The target is an HTH lysR-type domain-containing protein from Bacteroidota.

Target sequence: MVNLEWYRTFKAIYHTGTLTGAAQELLISQPNVSQHLSALEAHIGKQLFERKPRRMVPTDYGKLFYTQIIEAMDKLEQVESEFRYIRSSNLPLTCIGAPKEFFYTLLSSEIGKAPANFVFEFGLTKNLMEKLGKGKLYFVIATHCTDEKDIVYEPIREERFVLVANYNMDTDEFDHYIANGECDKAERWLCEQNWYAYSSDLAIIRRFWLENFRKRPAIKPRFIIPDFNSILKGISIGNGLTIASDYLVKELIEQKQLKEIWTGHKPATNTIYLTYDKNRATTAQIEMVRKLVQKQ

Starting binder sequence: SFLDELLESDFPEEFKEALRRFIRFLKRRYGDKVAEMSDEEILDKLIKYLFQMEEEDGNEPIRDALDSEQFIEFMDRARR

Every structure and outcome here comes from a prediction model, and no binding was measured.

Trial 1 makes K48Q/E55G/D67E in the binder. Lys48 lies against the target's Arg207, Glu55 forms a salt bridge with its Arg206, and Asp67 pairs with both Arg206 and Arg216. Following these mutations, the complex is predicted to be more stable, and this becomes the running best. Gln48 moves to the target's Asn270, Glu67 keeps its bridges, and the binder's Glu60 replaces Glu55 at Arg206. Removing a positive charge beside Arg207 may help.

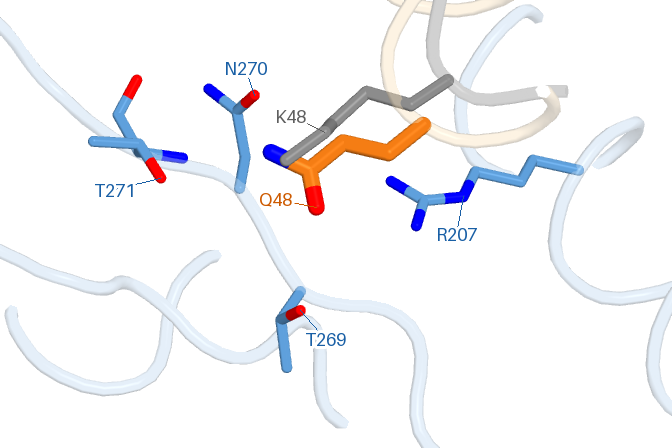
K48Q near the target's Arg207 and Asn270, with the old side chain gray, the new one orange and target residues blue. The close-ups each come from a single predicted structure, whose polar contacts are dashed; only those that persist from model to model count as bonds in the text.

Trial 2 tests D64E/I72M/R79M. Asp64 bridges to the target's Arg206 and Arg216, Ile72 rests on Leu210 and Arg214, and Arg79 pairs with Glu211. On a quick pass, the set seems binding-neutral in the model, so the running best stays. Glu64 only grazes the arginines, while both methionines touch Arg214. Added nonpolar contact may offset the lost salt bridges.

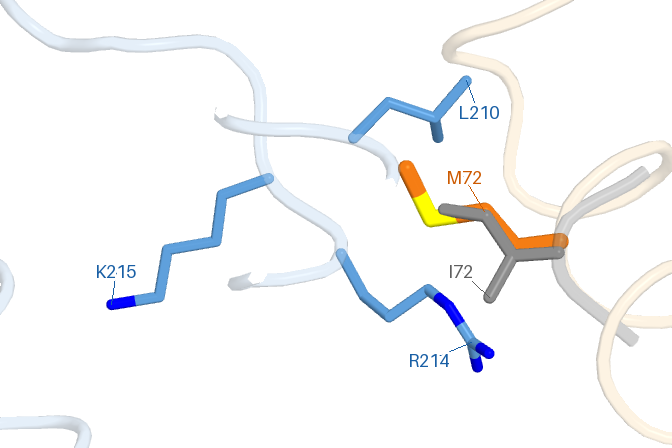
I72M beside the target's Leu210, Arg214 and Lys215.

Trial 3 introduces E56Q/D76E/R79E. Glu56 brushes the target's Lys126, Asp76 pairs with Arg214, and Arg79 with Glu211. Under these mutations, the interface is expected to become weaker. Gln56 settles against Lys126, Glu76 loses steady contact, and Glu79 bridges to Arg214 and Lys266. The binder's Glu60 and Asp64 both release Arg206, which may outweigh the new pairs.

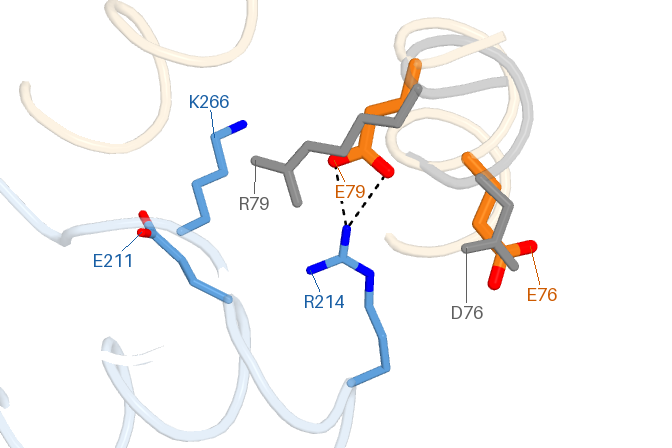
R79E and D76E with the target's Glu211, Arg214 and Lys266.

Trial 4 applies Q48K/E56L/E67D. Gln48 sits on the target's Asn270, Glu56 skims Lys126, and Glu67 holds Arg206 and Arg216. What this variant does to predicted binding, relative to the running best, is reduce it. Lys48 stays on Asn270 and Asp67 keeps its bridges, but Leu56 finds no steady partner and Glu60 lets go of Arg206. A more positive binder may suit this arginine-rich surface less well.

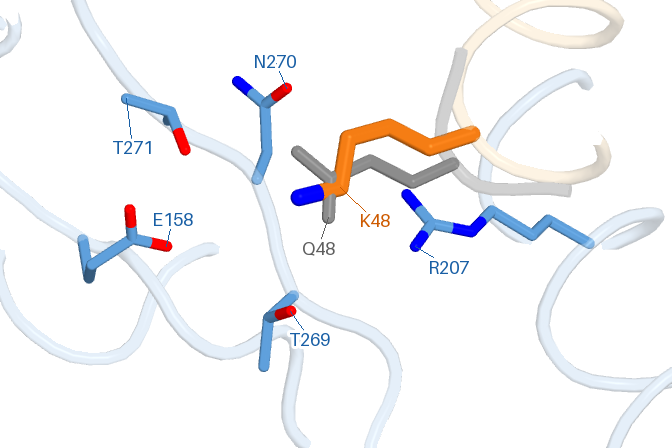
Q48K among the target's Arg207, Thr269, Asn270 and Thr271.

Trial 5 brings in F25Y/M75Y/R79K. Phe25 covers the target's Cys145, Met75 touches Leu210, and Arg79 pairs with Glu211 close to Lys266. After these changes, the modelled complex is less stable. Both tyrosines keep the old contacts, but the binder's Ile72 comes off Leu210, perhaps crowded by Tyr75. Lys79 loses the salt bridge while remaining near the like-charged Lys266.

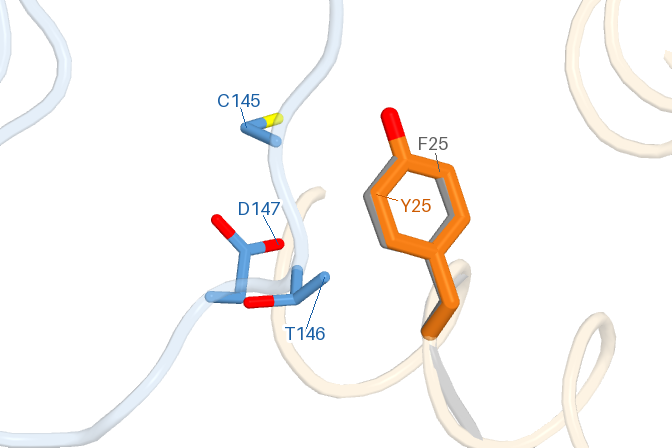
F25Y by the target's Cys145 and Asp147, with the old binder laid onto the new pose.

Trial 6 makes Y49L/E54H/D76W. Tyr49 grazes the target's Cys145 and Thr146, Glu54 hydrogen-bonds to the backbone of Thr125 and Lys126, and Asp76 pairs with Arg214. At first look, the set seems to hurt predicted binding badly. Leu49 remains peripheral, His54 disengages, and Trp76 merely leans on Arg214. The likely cost is polar contacts lost without replacement, including the bridges from Glu60 and Asp64 to Arg206.

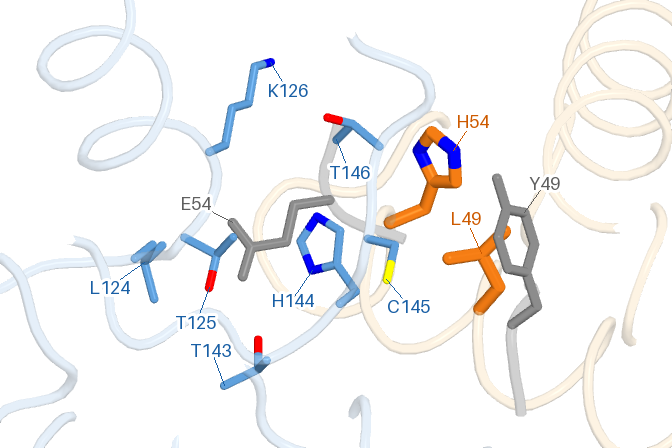
E54H and Y49L with the target's Leu124 to Lys126 and Thr143 to Thr146.

Trial 7 tests E54M/E67R/R79S. Glu54 grips the target's backbone at Thr125 and Lys126, Glu67 bridges to Arg206 and Arg216, and Arg79 to Glu211. With these mutations, the interface is expected to become much weaker. Met54 leaves that backbone, Ser79 hydrogen-bonds to Arg214, and Arg67 puts a positive charge beside Arg206. Replacing attraction with repulsion there is a plausible cause, especially as Glu60 and Asp64 also lose Arg206.

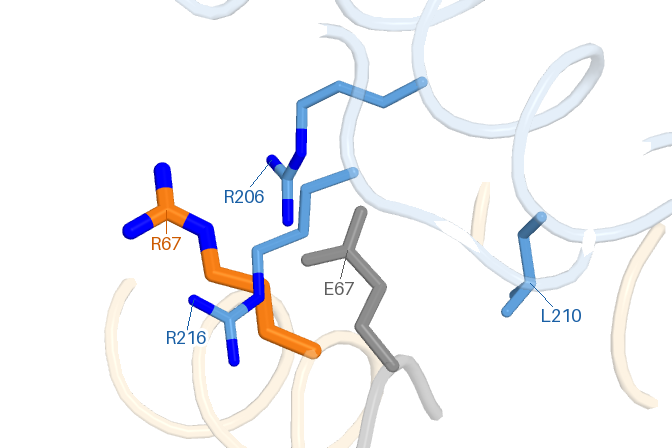
E67R facing the target's Arg206, Leu210 and Arg216.

Trial 8 introduces E40W/Y49L/E56Q. The old residues make only glancing contacts: Glu40 with the target's Lys266, Tyr49 with Cys145 and Thr146, and Glu56 with Lys126. The variant's computed effect on binding is to reduce it. Trp40 finds no steady partner, Leu49 rests on His144, and Gln56 just reaches it. The binder's Arg24 loses its bridge to Asp147, but the contacts offer no clear explanation.

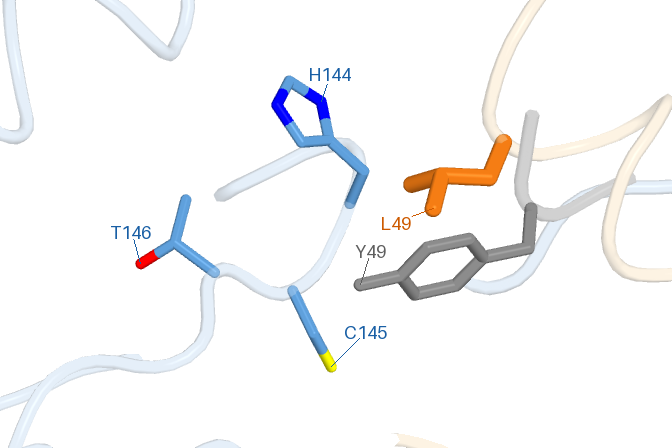
Y49L next to the target's His144, Cys145 and Thr146.

Trial 9 applies F51Y/R63A/I72R. Phe51 lies across the target's Arg206, Arg207 and Leu210, Arg63 pairs with Asp201 and touches Ala203, and Ile72 rests on Leu210 and Arg214. Following these mutations, the complex is predicted to be far less stable. Tyr51 keeps the same neighbours, Ala63 makes little contact, and Arg72 leaves Leu210 to hydrogen-bond with the backbone of Arg214. Poorer nonpolar coverage of this target helix may be responsible.

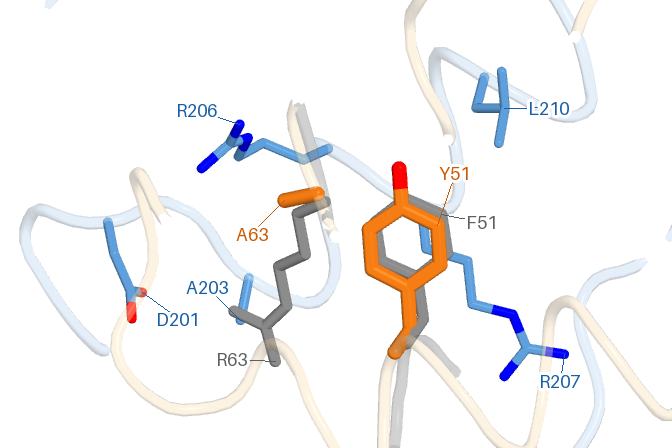
F51Y and R63A with the target's Asp201, Ala203, Arg206, Arg207 and Leu210.

Trial 10 brings in Y49F/E54A/R63L. Tyr49 skims the target's Cys145 and Thr146, Glu54 bonds to the backbone of Thr125 and Lys126, and Arg63 bridges to Asp201. On a quick pass, the set seems to help predicted binding, and it becomes the running best. Phe49 stays peripheral and Ala54 disengages, but the binder's Glu56 takes over at Leu124 and the Thr125 backbone. That handover, absent with His54 or Met54, may make Glu54 dispensable. Leu63 fits against Asp201 and Arg206 without bringing a positive charge.

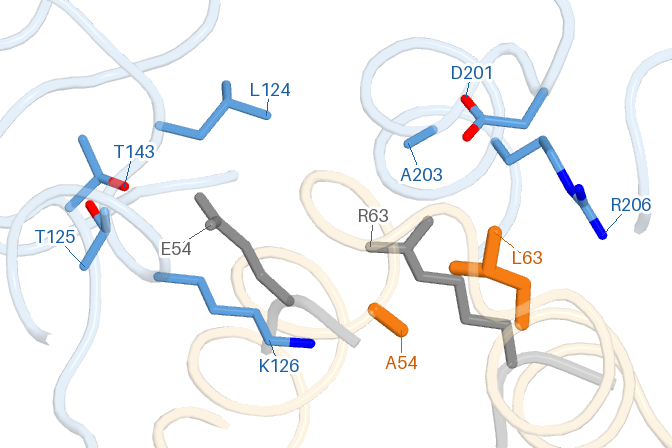
R63L and E54A with the target's Leu124 to Lys126, Asp201 and Arg206.

Trial 11 makes R24Y/R29T/Q48L. Arg24 pairs with the target's Asp147, Arg29 touches Pro155, and Gln48 sits on Asn270 while hydrogen-bonding to Thr271. Under these mutations, the modelled interface becomes much weaker. Tyr24 and Thr29 both lose steady contact, and Leu48 lies against Arg207 and Asn270 but has no side-chain group for hydrogen bonding. Losing anchors on separate binder helices probably adds up.

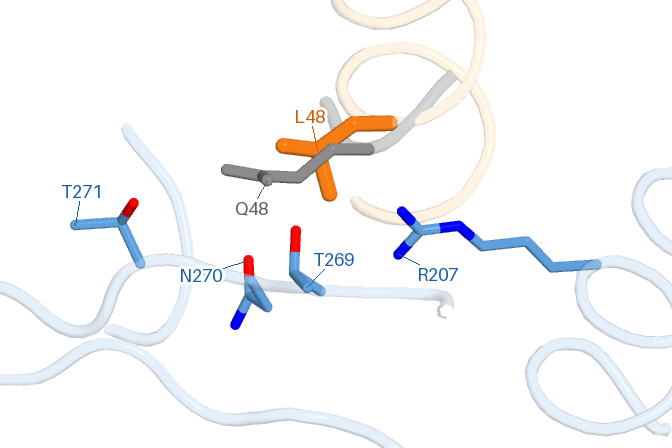
Q48L among the target's Arg207, Asn270 and Thr271.

Trial 12 tests R28M/Q48E/D64N. Arg28 bridges to the target's Asp147, Gln48 bonds to Thr271, and Asp64 pairs with Arg206 and Arg216. Relative to the running best, the variant does essentially nothing to predicted binding, and it is not kept. Met28 finds Tyr153, Glu48 bonds to the side chain and backbone of Thr271, and Asn64 hydrogen-bonds to both arginines. These substitute contacts seem to compensate for the lost bridges.

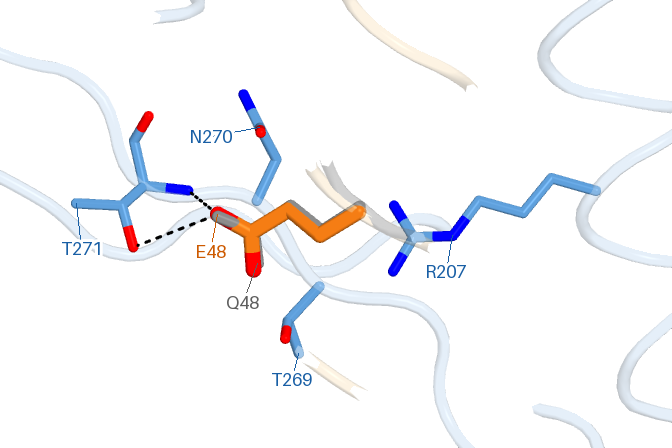
Q48E beside the target's Thr269, Asn270 and Thr271.

Trial 13 introduces D44S/F49G/L63K. Asp44 pairs with the target's Lys266, Phe49 brushes Cys145, and Leu63 lies against Asp201 and Arg206. After these changes, the computed complex is far less stable. Ser44 loses its partner, and Gly49 hardly reaches His144. Lys63 gains a bridge to Asp201 but sits near the like-charged Arg206. Glycine may also loosen the binder's central interface helix.

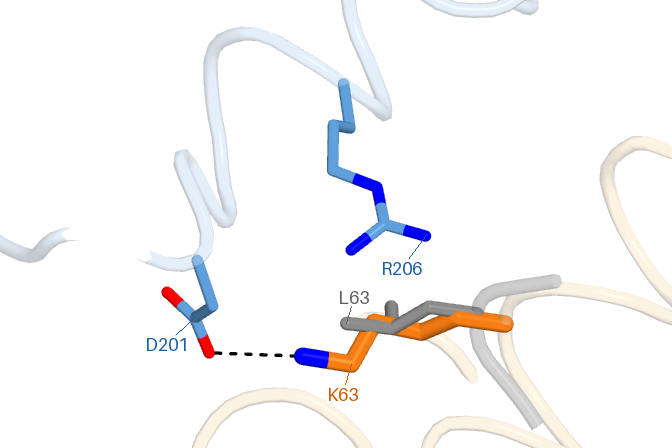
L63K with the target's Asp201 and Arg206.

Trial 14 applies R21E/F25M/E67D. Arg21 grazes the target's Asp147, Phe25 covers Cys145, and Glu67 bridges to Arg206 and Arg216. At first look, the set seems to help binding in the model, and it becomes the running best. Glu21 has no steady contact, Met25 stays on Cys145, and Asp67 keeps its bridges. The flexible methionine may make room for the binder's Arg29, which now reaches Cys145 and the backbone of Tyr153. Asp67 also appeared in the losing trial 4, so it earns no separate credit.

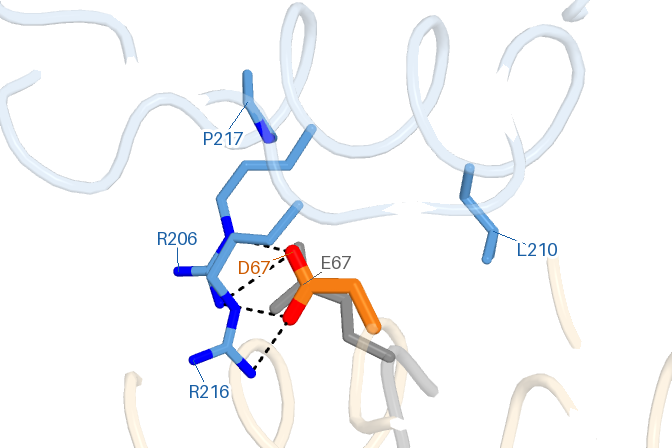
E67D facing the target's Arg206, Leu210 and Arg216.

Trial 15 brings in I47R/L63Q/M75Y. Ile47 touches the target's Leu210, Leu63 rests on Asp201 and Ala203, and Met75 on Leu210 and Arg214. With these mutations, the interface is expected to become much weaker. Arg47 pairs with Glu211 but approaches Lys266, which the binder's Asp44 releases. Gln63 hydrogen-bonds to Asp201, and Tyr75 only skims Lys266. The new polar contacts apparently cannot repay the uncovering of Leu210.

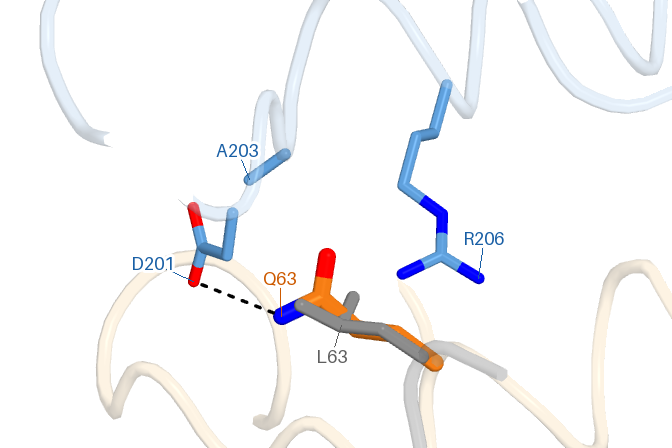
L63Q among the target's Asp201, Ala203 and Arg206.

Trial 16 makes Q52E/D64L/S68H. Gln52 nestles against the target's Thr143, His144 and Asn270, Asp64 bridges to Arg206, and Ser68 brushes Arg216. What the variant does to predicted binding is reduce it sharply. The model cannot place the binder reliably, so there are no new contacts to interpret. A charge in the enclosed site of Gln52 could be costly, as could a nonpolar residue facing the arginines.

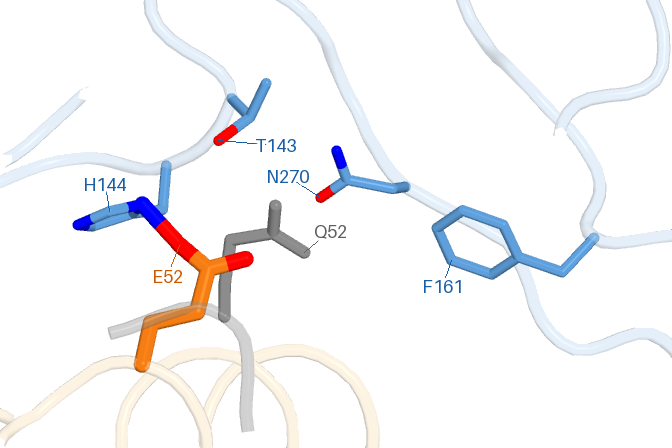
Q52E with the target's Thr143, His144, Phe161 and Asn270.

Trial 17 tests Q48E/G55E/L63R. Gln48 touches the target's Asn270 and bonds to the backbone of Thr269, Gly55 lightly meets Asp201 and Ala203, and Leu63 rests on both. Following these mutations, the complex is predicted to be less stable. Glu48 stays on Asn270 without the hydrogen bond. Arg63 pairs with Asp201, but like charges now meet, Glu55 with Asp201 and Arg63 with Arg206, which may explain the decline.

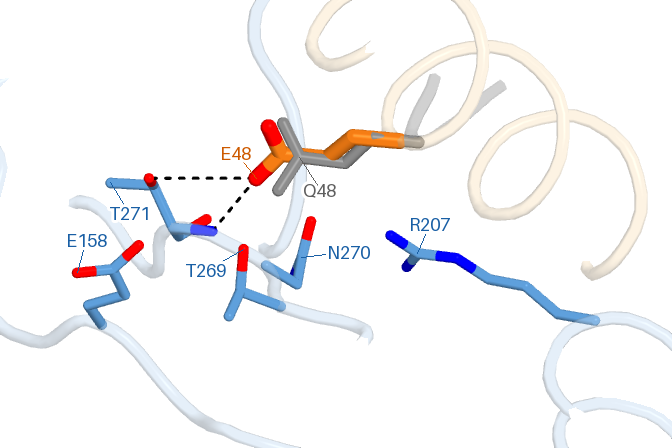
Q48E near the target's Glu158, Arg207, Thr269 and Asn270.

The best design overall comes from trial 14. It carries R21E/F25M/K48Q/Y49F/E54A/E55G/R63L, with position 67 back at its original aspartate. Its interface is modelled confidently, and its predicted binding is far better than that of the starting design.

Final binder sequence: SFLDELLESDFPEEFKEALREFIRMLKRRYGDKVAEMSDEEILDKLIQFLFQMAGEDGNEPILDALDSEQFIEFMDRARR

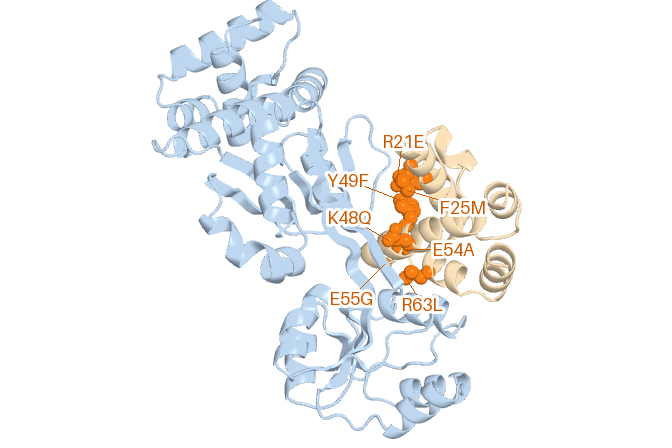
The final complex, with the target pale blue, the binder pale orange and side chains that differ from the start as orange spheres.

Because mutations always came in groups, the preferences of single positions are inferences. The predictions favor a nonpolar core around the target's Leu210, formed by the binder's Ile47, Phe51, Ile72 and Met75. Beside it, they favor either acid at binder position 67 and an acid or amide at 64 to engage the target's Arg206 and Arg216. At the rim, the binder's Asp44, Asp76 and Arg79 pair with Lys266, Arg214 and Glu211, respectively.

Where the target's Asp201 and Arg206 lie close together, uncharged residues fare best: leucine at binder position 63 and glycine at 55. The predictions also favor glutamine at 48 and 52 near the target's Asn270, and an acid at 54 or 56 to hold the backbone of Thr125. On the binder's second helix, they favor Met25 against Cys145, with arginines reaching Asp147 and the backbone of Tyr153.

The predictions argue against positive charges facing the target's arginines, against arginine or tyrosine in the core around Leu210, and against giving up a polar anchor that no other contact replaces.